Engineer: The target is a RidA family protein from Actinomycetes: MSQGVRSGPWLFTSGQGPLDPATGEMPADFGAQARQALTNVEAVVAAAGGDRRSITRCTCYLADRTHFAEFNRVYREFFTDCSPLPARTTVVVRPVREGVLVEVDAVAALG

The starting nanobody, numbered sequentially, is: QVQLVESGGGLVQPGGSLRLSCAASGFTLSDYIMYWVRQPPGKGLEWVSGINPNGGITIYADSVEGRFTIIRDNDKKMVYLQMTSLKTEDTAVYYCAKGNGGTGRTGIDYEGQGTQVTVSS

Folding the sequences together gives this model.
């Protein structure tokens, strides 16, 4: 199963949830989940030879609209040194895995 | 000191298979993203594939997707590139390269002599 697919200069990541890939554990706290999901996106981009600055678009899936303000703070912190920030869509969804509060996929420019 | 030693290249006909090996020493392999890159005749380096430290994430250049597989064995300190359905366009010197440990920085270090793959009728 592909965590990311490269087509020409573009990398498309699969949706990245908040599981820590080293431990398989998921933080209960929303802020920690958001940081982990973004870190997991970054790991896919890095495996493809890019970095956080390579990310041009994020699609963000939140389990509850009440987390939107906190997601924005974590997101801005994650991309502090990036300009422009990625284009972004954020929607409320019902994630497939129990306990998941956030999932992110991304497009990166590598070429 | 970091050392990466590539082997397993050779002459092969189109459609054939090869498995490249990269023996890593001088660093803790399990801490780093590893890549394969290649240099076709008369051209610059091309990124081919990458694999994260625990091996759970593999990414490929679109020209090799579905034909090449990157593998790591952290216990044996080895990285491999399993190549199948080889094409003449795959002719190149292949290098393995050490990444920056997955921190989001783009440094790619390669130090080996590489291994020649020639795909020719």

Analyst: All structures and binding effects here, however plausible, are computed rather than measured.

Engineer: What does G50F/T106F do to the binder?

Analyst: Binder G50 grazes target A47, and T106 has no stable contact. The mutant is predicted to bind far worse, with no reliable pose. Two added rings may crowd the interface, though either could be responsible.

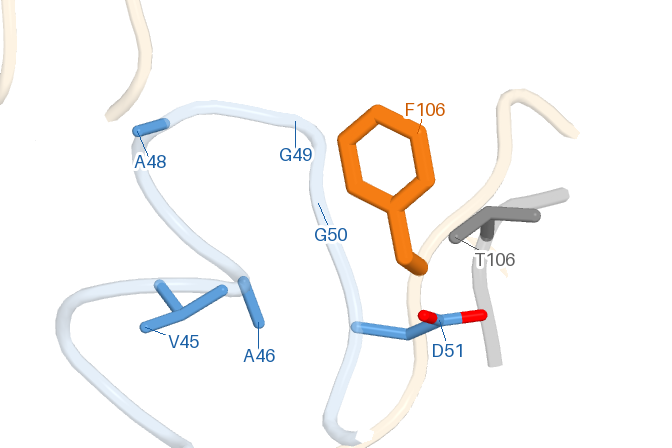
T106F near target G49, G50 and D51, with the old side chain gray, the new one orange and target residues blue. Here and below, any dashes link polar atoms that lie close in one sampled model; a bond that most other predictions lack is treated as absent in the text.

Engineer: What about I57V?

Analyst: I57 rests against target Q3, A43 and V44. The edit is predicted to be deleterious. No dependable pose emerges, but valine, one carbon smaller, may underfill this patch.

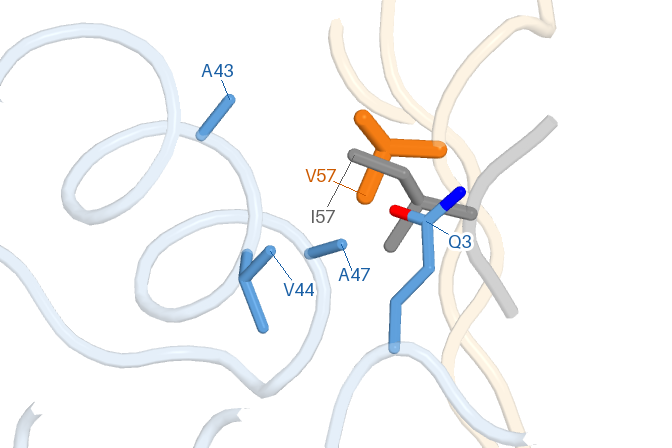
I57V beside target Q3, A43, V44 and A47.

Engineer: And I57Y/I59T?

Analyst: This also changes I59, which contacts target G4, A47 and A48. Predicted binding is far worse, and the placement is uncertain. Tyrosine may be too bulky, while threonine offers less nonpolar surface.

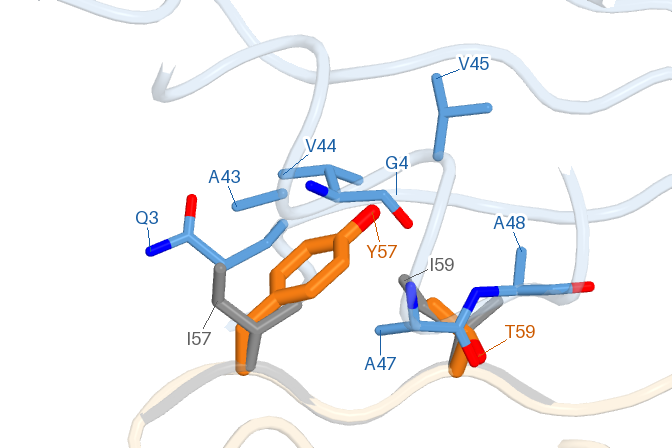
I57Y/I59T with target Q3, G4, V44, A47 and A48.

Engineer: How does I59N fare alone?

Analyst: Replacing that same contact with target G4, A47 and A48 is predicted to be strongly deleterious. There is no trustworthy pose, but a polar amide probably suits these small nonpolar residues poorly.

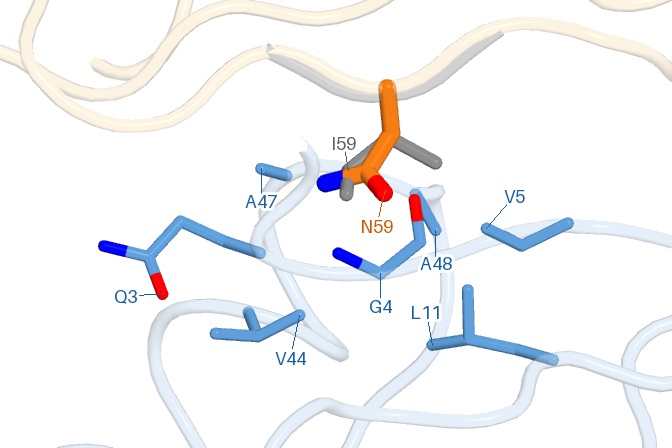
I59N near target G4, A47 and A48.

Engineer: What happens with T106G?

Analyst: T106 has no consistent partner. The mutant is predicted to bind better and becomes the current lead. G106 forms a backbone hydrogen bond with target G50, as does binder Y60 with target R6. Binder I59 gains target Q3 and V44, while D62 loses its bond to target G8. Removing the side chain may let the loop settle closer.

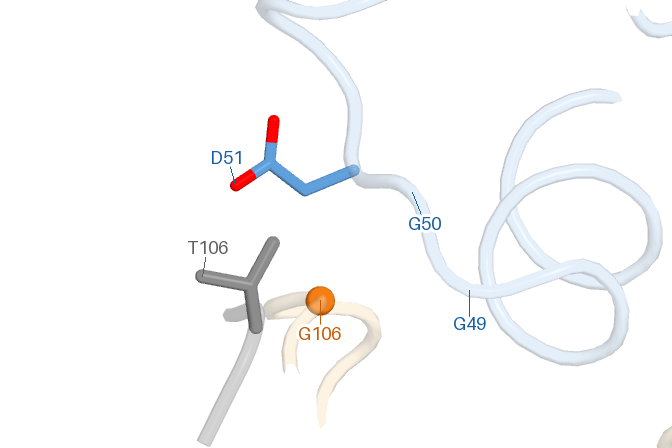
T106G beside target G49, G50 and D51.

Engineer: From there, what about I33P/G50P/G106S?

Analyst: I33 lies against target A46 and A47, binder G50 grazes A47, and G106 bonds to target G50. The trio is predicted to bind far worse. P50 meets target A47 and S106 bonds to target G49, but P33 loses contact and binder Y35 lets go of target A46 and G49. The prolines may distort their strands, outweighing new contacts.

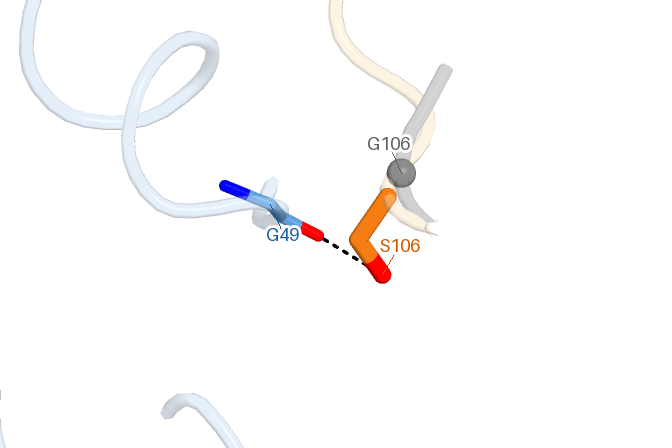
G106S beside target G49.

Engineer: And R105Y?

Analyst: Binder R105 sits near target R53, another positive charge. The edit is predicted to be strongly deleterious. Tyrosine finds no steady partner, binder I33 loses target A47, and Y60 loses its bond to target R6. Those losses may outweigh any relief of repulsion.

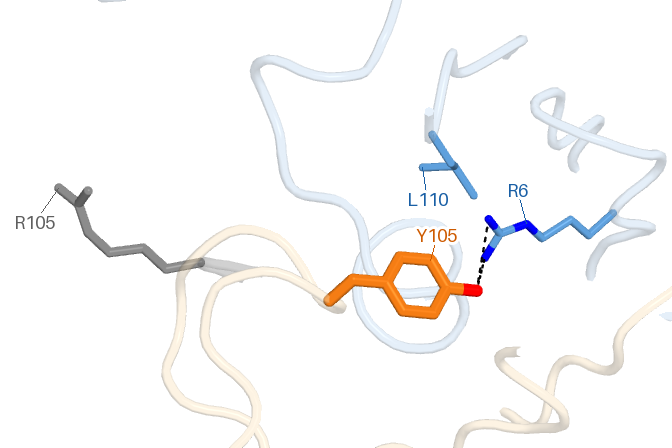
R105Y with target R6 and L110.

Engineer: What does G106L do?

Analyst: It replaces the glycine bonded to target G50, and the mutant is predicted to bind worse. Leucine loses that bond and only brushes target G49 and L110, so its bulk may hold the loop away.

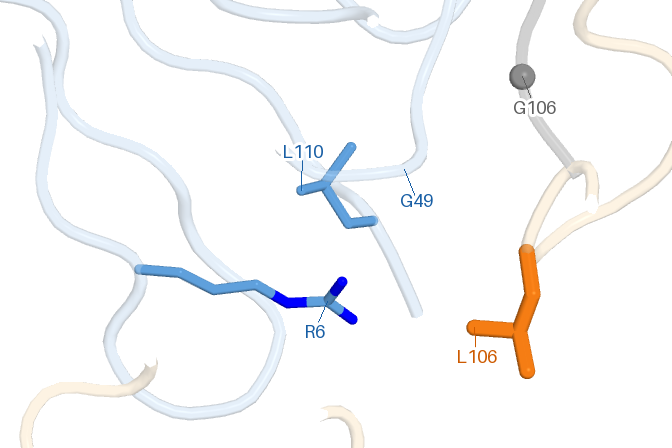
G106L with target R6, G49 and L110.

Engineer: How about binder G50Q?

Analyst: This glycine just reaches target A47. Glutamine is predicted to be highly deleterious, leaving no credible pose. There is probably too little room for a long side chain.

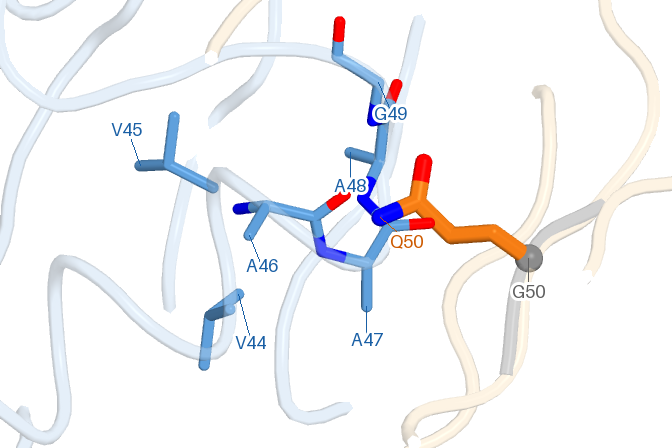
Binder G50Q near target A46, A47 and A48.

Engineer: And G106S by itself?

Analyst: G106 has its backbone bond to target G50. The edit is predicted to be neutral, and the current lead keeps glycine. Serine makes no lasting contact, but binder T103 gains target D51, and R105 leaves target R53. Small size at 106 may matter more than the bond itself.

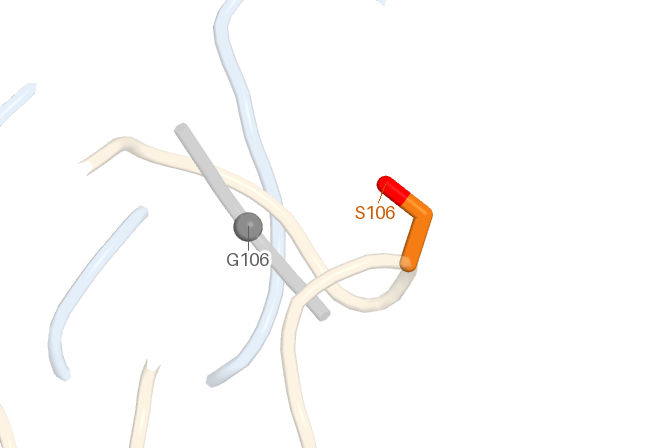
G106S, with no target residue close enough to show.

Engineer: What about Y35M/I57L?

Analyst: Y35 hydrogen-bonds to the backbone of target A46 and leans on target G49, while I57 covers target Q3, A43, V44 and A47. The pair is predicted to be beneficial and joins the current lead. L57 keeps the same partners, M35 only skims G49, and binder R105 moves away from target R53. Reduced repulsion or a subtler fit may help, but neither edit can take the credit alone.

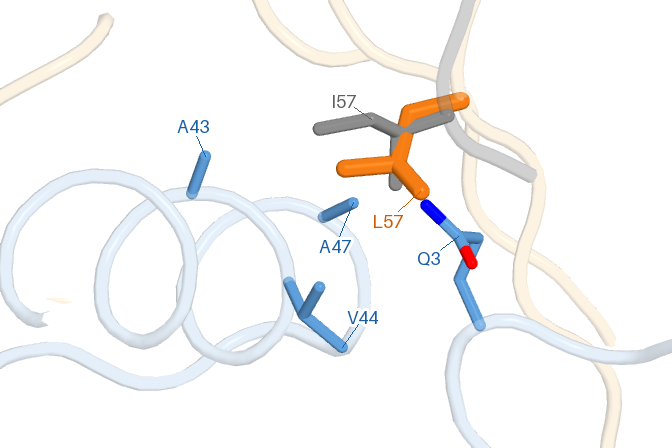
I57L beside target Q3, A43, V44 and A47.

Engineer: How does R105Y fare in this background?

Analyst: R105 now has no stable target contact. The mutant is again predicted to bind far worse, this time without a reliable pose. The contacts do not explain why.

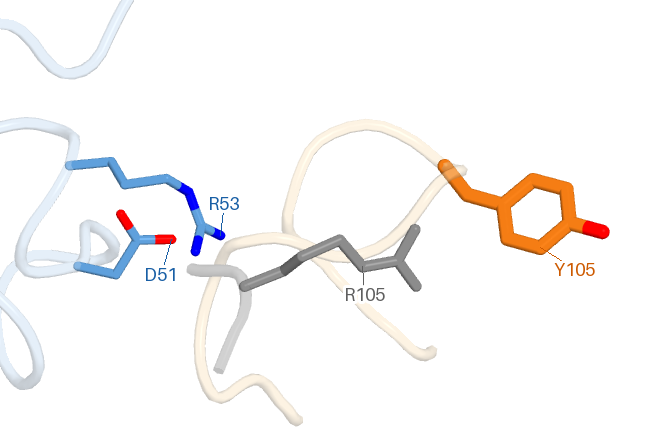
R105Y near target D51 and R53.

Engineer: And G50M/I51F?

Analyst: Both binder residues lightly touch target A47. Together the edits are predicted to be very deleterious, and the pose is unresolved. Crowding at 50 would match the glutamine result, though phenylalanine may contribute.

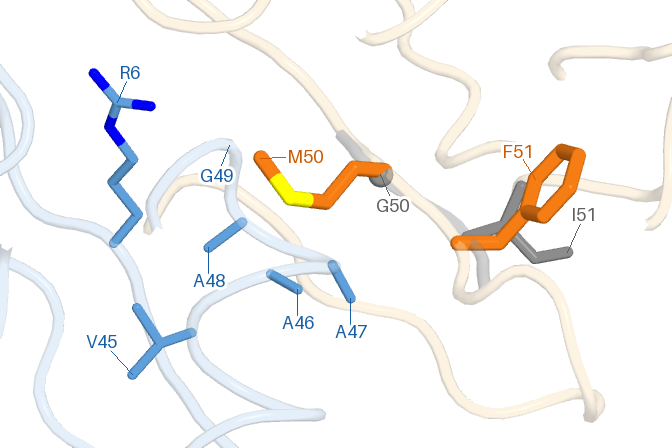
G50M/I51F with target R6, A46, A47 and A48.

Engineer: What comes of I33L/G106S?

Analyst: I33 sits on target A46 and A47, and G106 now just brushes target G49 and G50. Binding is predicted to be far worse, with no convincing placement. Since serine alone is neutral in the earlier background, suspicion falls on leucine's different branching.

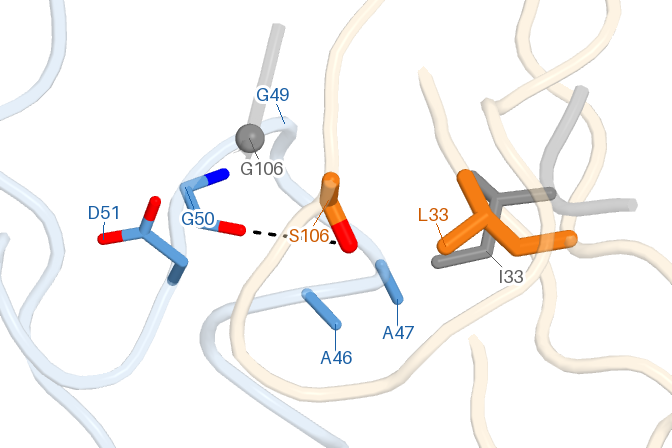
I33L/G106S with target A46, A47, G49 and G50.

Engineer: And L57I/G106S?

Analyst: L57 covers target Q3, A43, V44 and A47, while G106 skims target G49 and G50. This mutant is predicted to bind worse. I57 retains those partners, but S106 loses touch. Either a looser loop or an altered fit at 57 could be responsible.

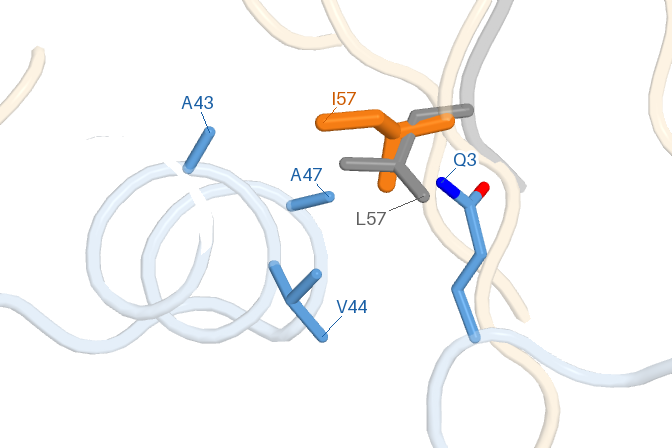
L57I beside target Q3, A43, V44 and A47.

Engineer: What about R105K/G106L/G107Y?

Analyst: R105 lacks a steady partner, G106 skims target G49 and G50, and G107 shares a backbone hydrogen bond with G49. The combination is predicted to be deleterious. K105 grazes target D51 and L106 presses on target G49 and G50, but Y107 loses contact. The added packing may not repay the lost bond and flexibility.

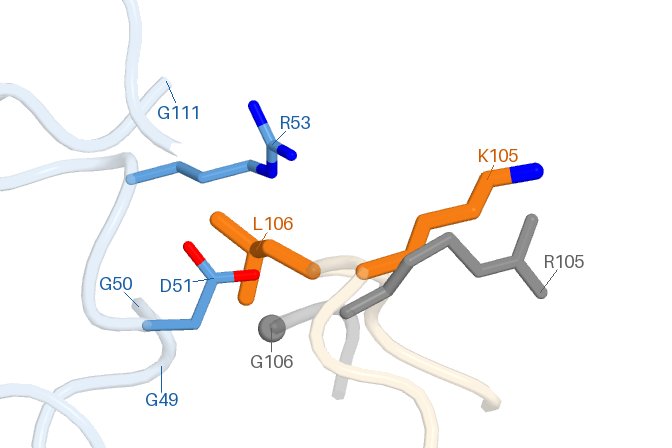
R105K/G106L near target G49, G50, D51 and R53.

Engineer: How does L57I/N100K/G104Y do?

Analyst: L57 covers its usual patch, N100 has no stable contact, and G104 just reaches target D51. The mutant is predicted to bind better and becomes the current lead. I57 keeps the same partners, K100 has none, and Y104 lies against target T39, E42 and A43. The ring's added coverage of the helix is a plausible cause, although no mutant isolates it.

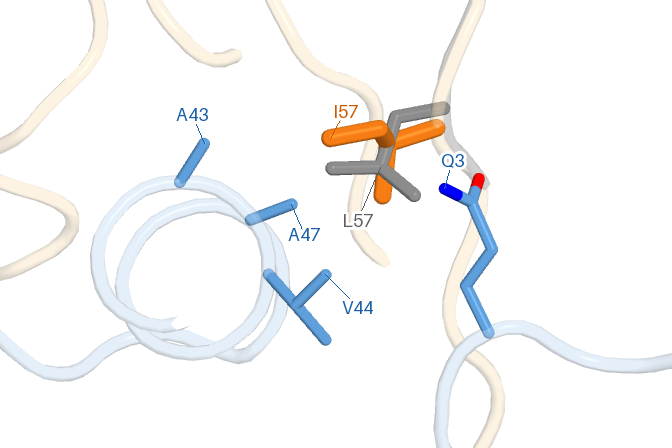
L57I with target Q3, A43, V44 and A47.

Engineer: And I33L/R105S?

Analyst: I33 rests on target A46 and A47, and R105 now brushes target A46, G50 and D51. The pair is predicted to be strongly deleterious. L33 keeps its partners and S105 loses only the light touch on D51, so the contacts hardly explain such a drop.

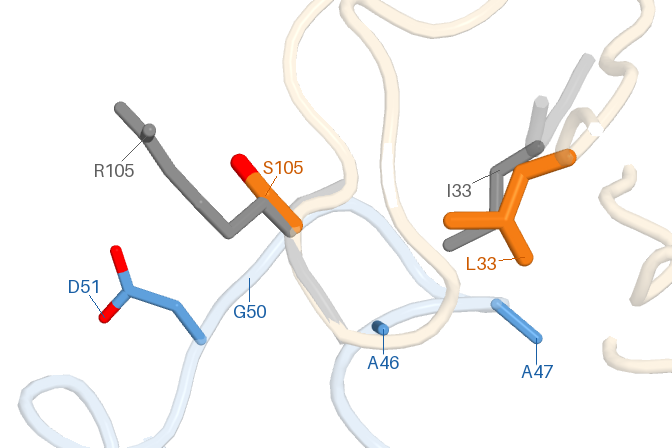
I33L/R105S with target A46, A47, G50 and D51.

Engineer: What about G50M/I51L/T103V?

Analyst: Binder G50 and I51 graze target A47, and T103 grazes target A43 and A46. Predicted binding is far worse, with no dependable pose. Bulk at 50 is again a likely cause, though the other edits may share the blame.

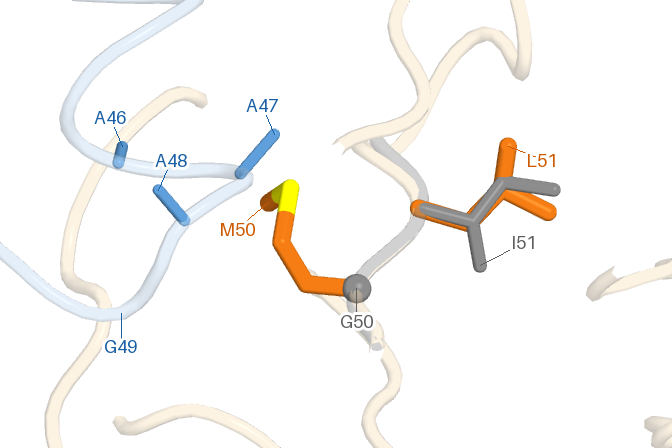
G50M/I51L near target A46, A47, A48 and G49.

Engineer: Which design is best overall?

Analyst: The one carrying Y35M/N100K/G104Y/T106G, with position 57 back to isoleucine. It is predicted to bind far better than the start, with a confidently modelled interface: QVQLVESGGGLVQPGGSLRLSCAASGFTLSDYIMMWVRQPPGKGLEWVSGINPNGGITIYADSVEGRFTIIRDNDKKMVYLQMTSLKTEDTAVYYCAKGKGGTYRGGIDYEGQGTQVTVSS

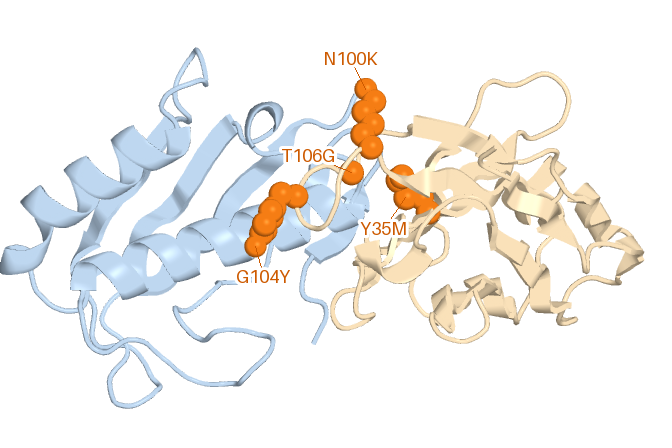
The final complex, with the target pale blue, the binder pale orange and side chains that differ from the start as orange spheres.

Engineer: So what does this target want from a binder?

Analyst: The predictions favor closely fitted aliphatic side chains against the target's alanine-rich helix: I33 on A46 and A47, isoleucine or leucine at 57 on A43, V44 and A47, and I59 on A47 and A48. Aromatics flank them, with binder W47 on target R6 and A48, and Y104 on target T39, E42 and A43. Hydrogen bonds line the edge, from the binder's Y60 and D62 backbones to target R6, from D62 to target S7, and from E65 to target S2.

They also favor glycine at binder 50, glycine or perhaps serine at 106, and keeping R105, although its role is unclear. They disfavor bulk at 50 or 106, valine at 57, a polar residue at 59 and tyrosine at 105. Replacing I33 looks risky too, though that evidence comes only from combined edits.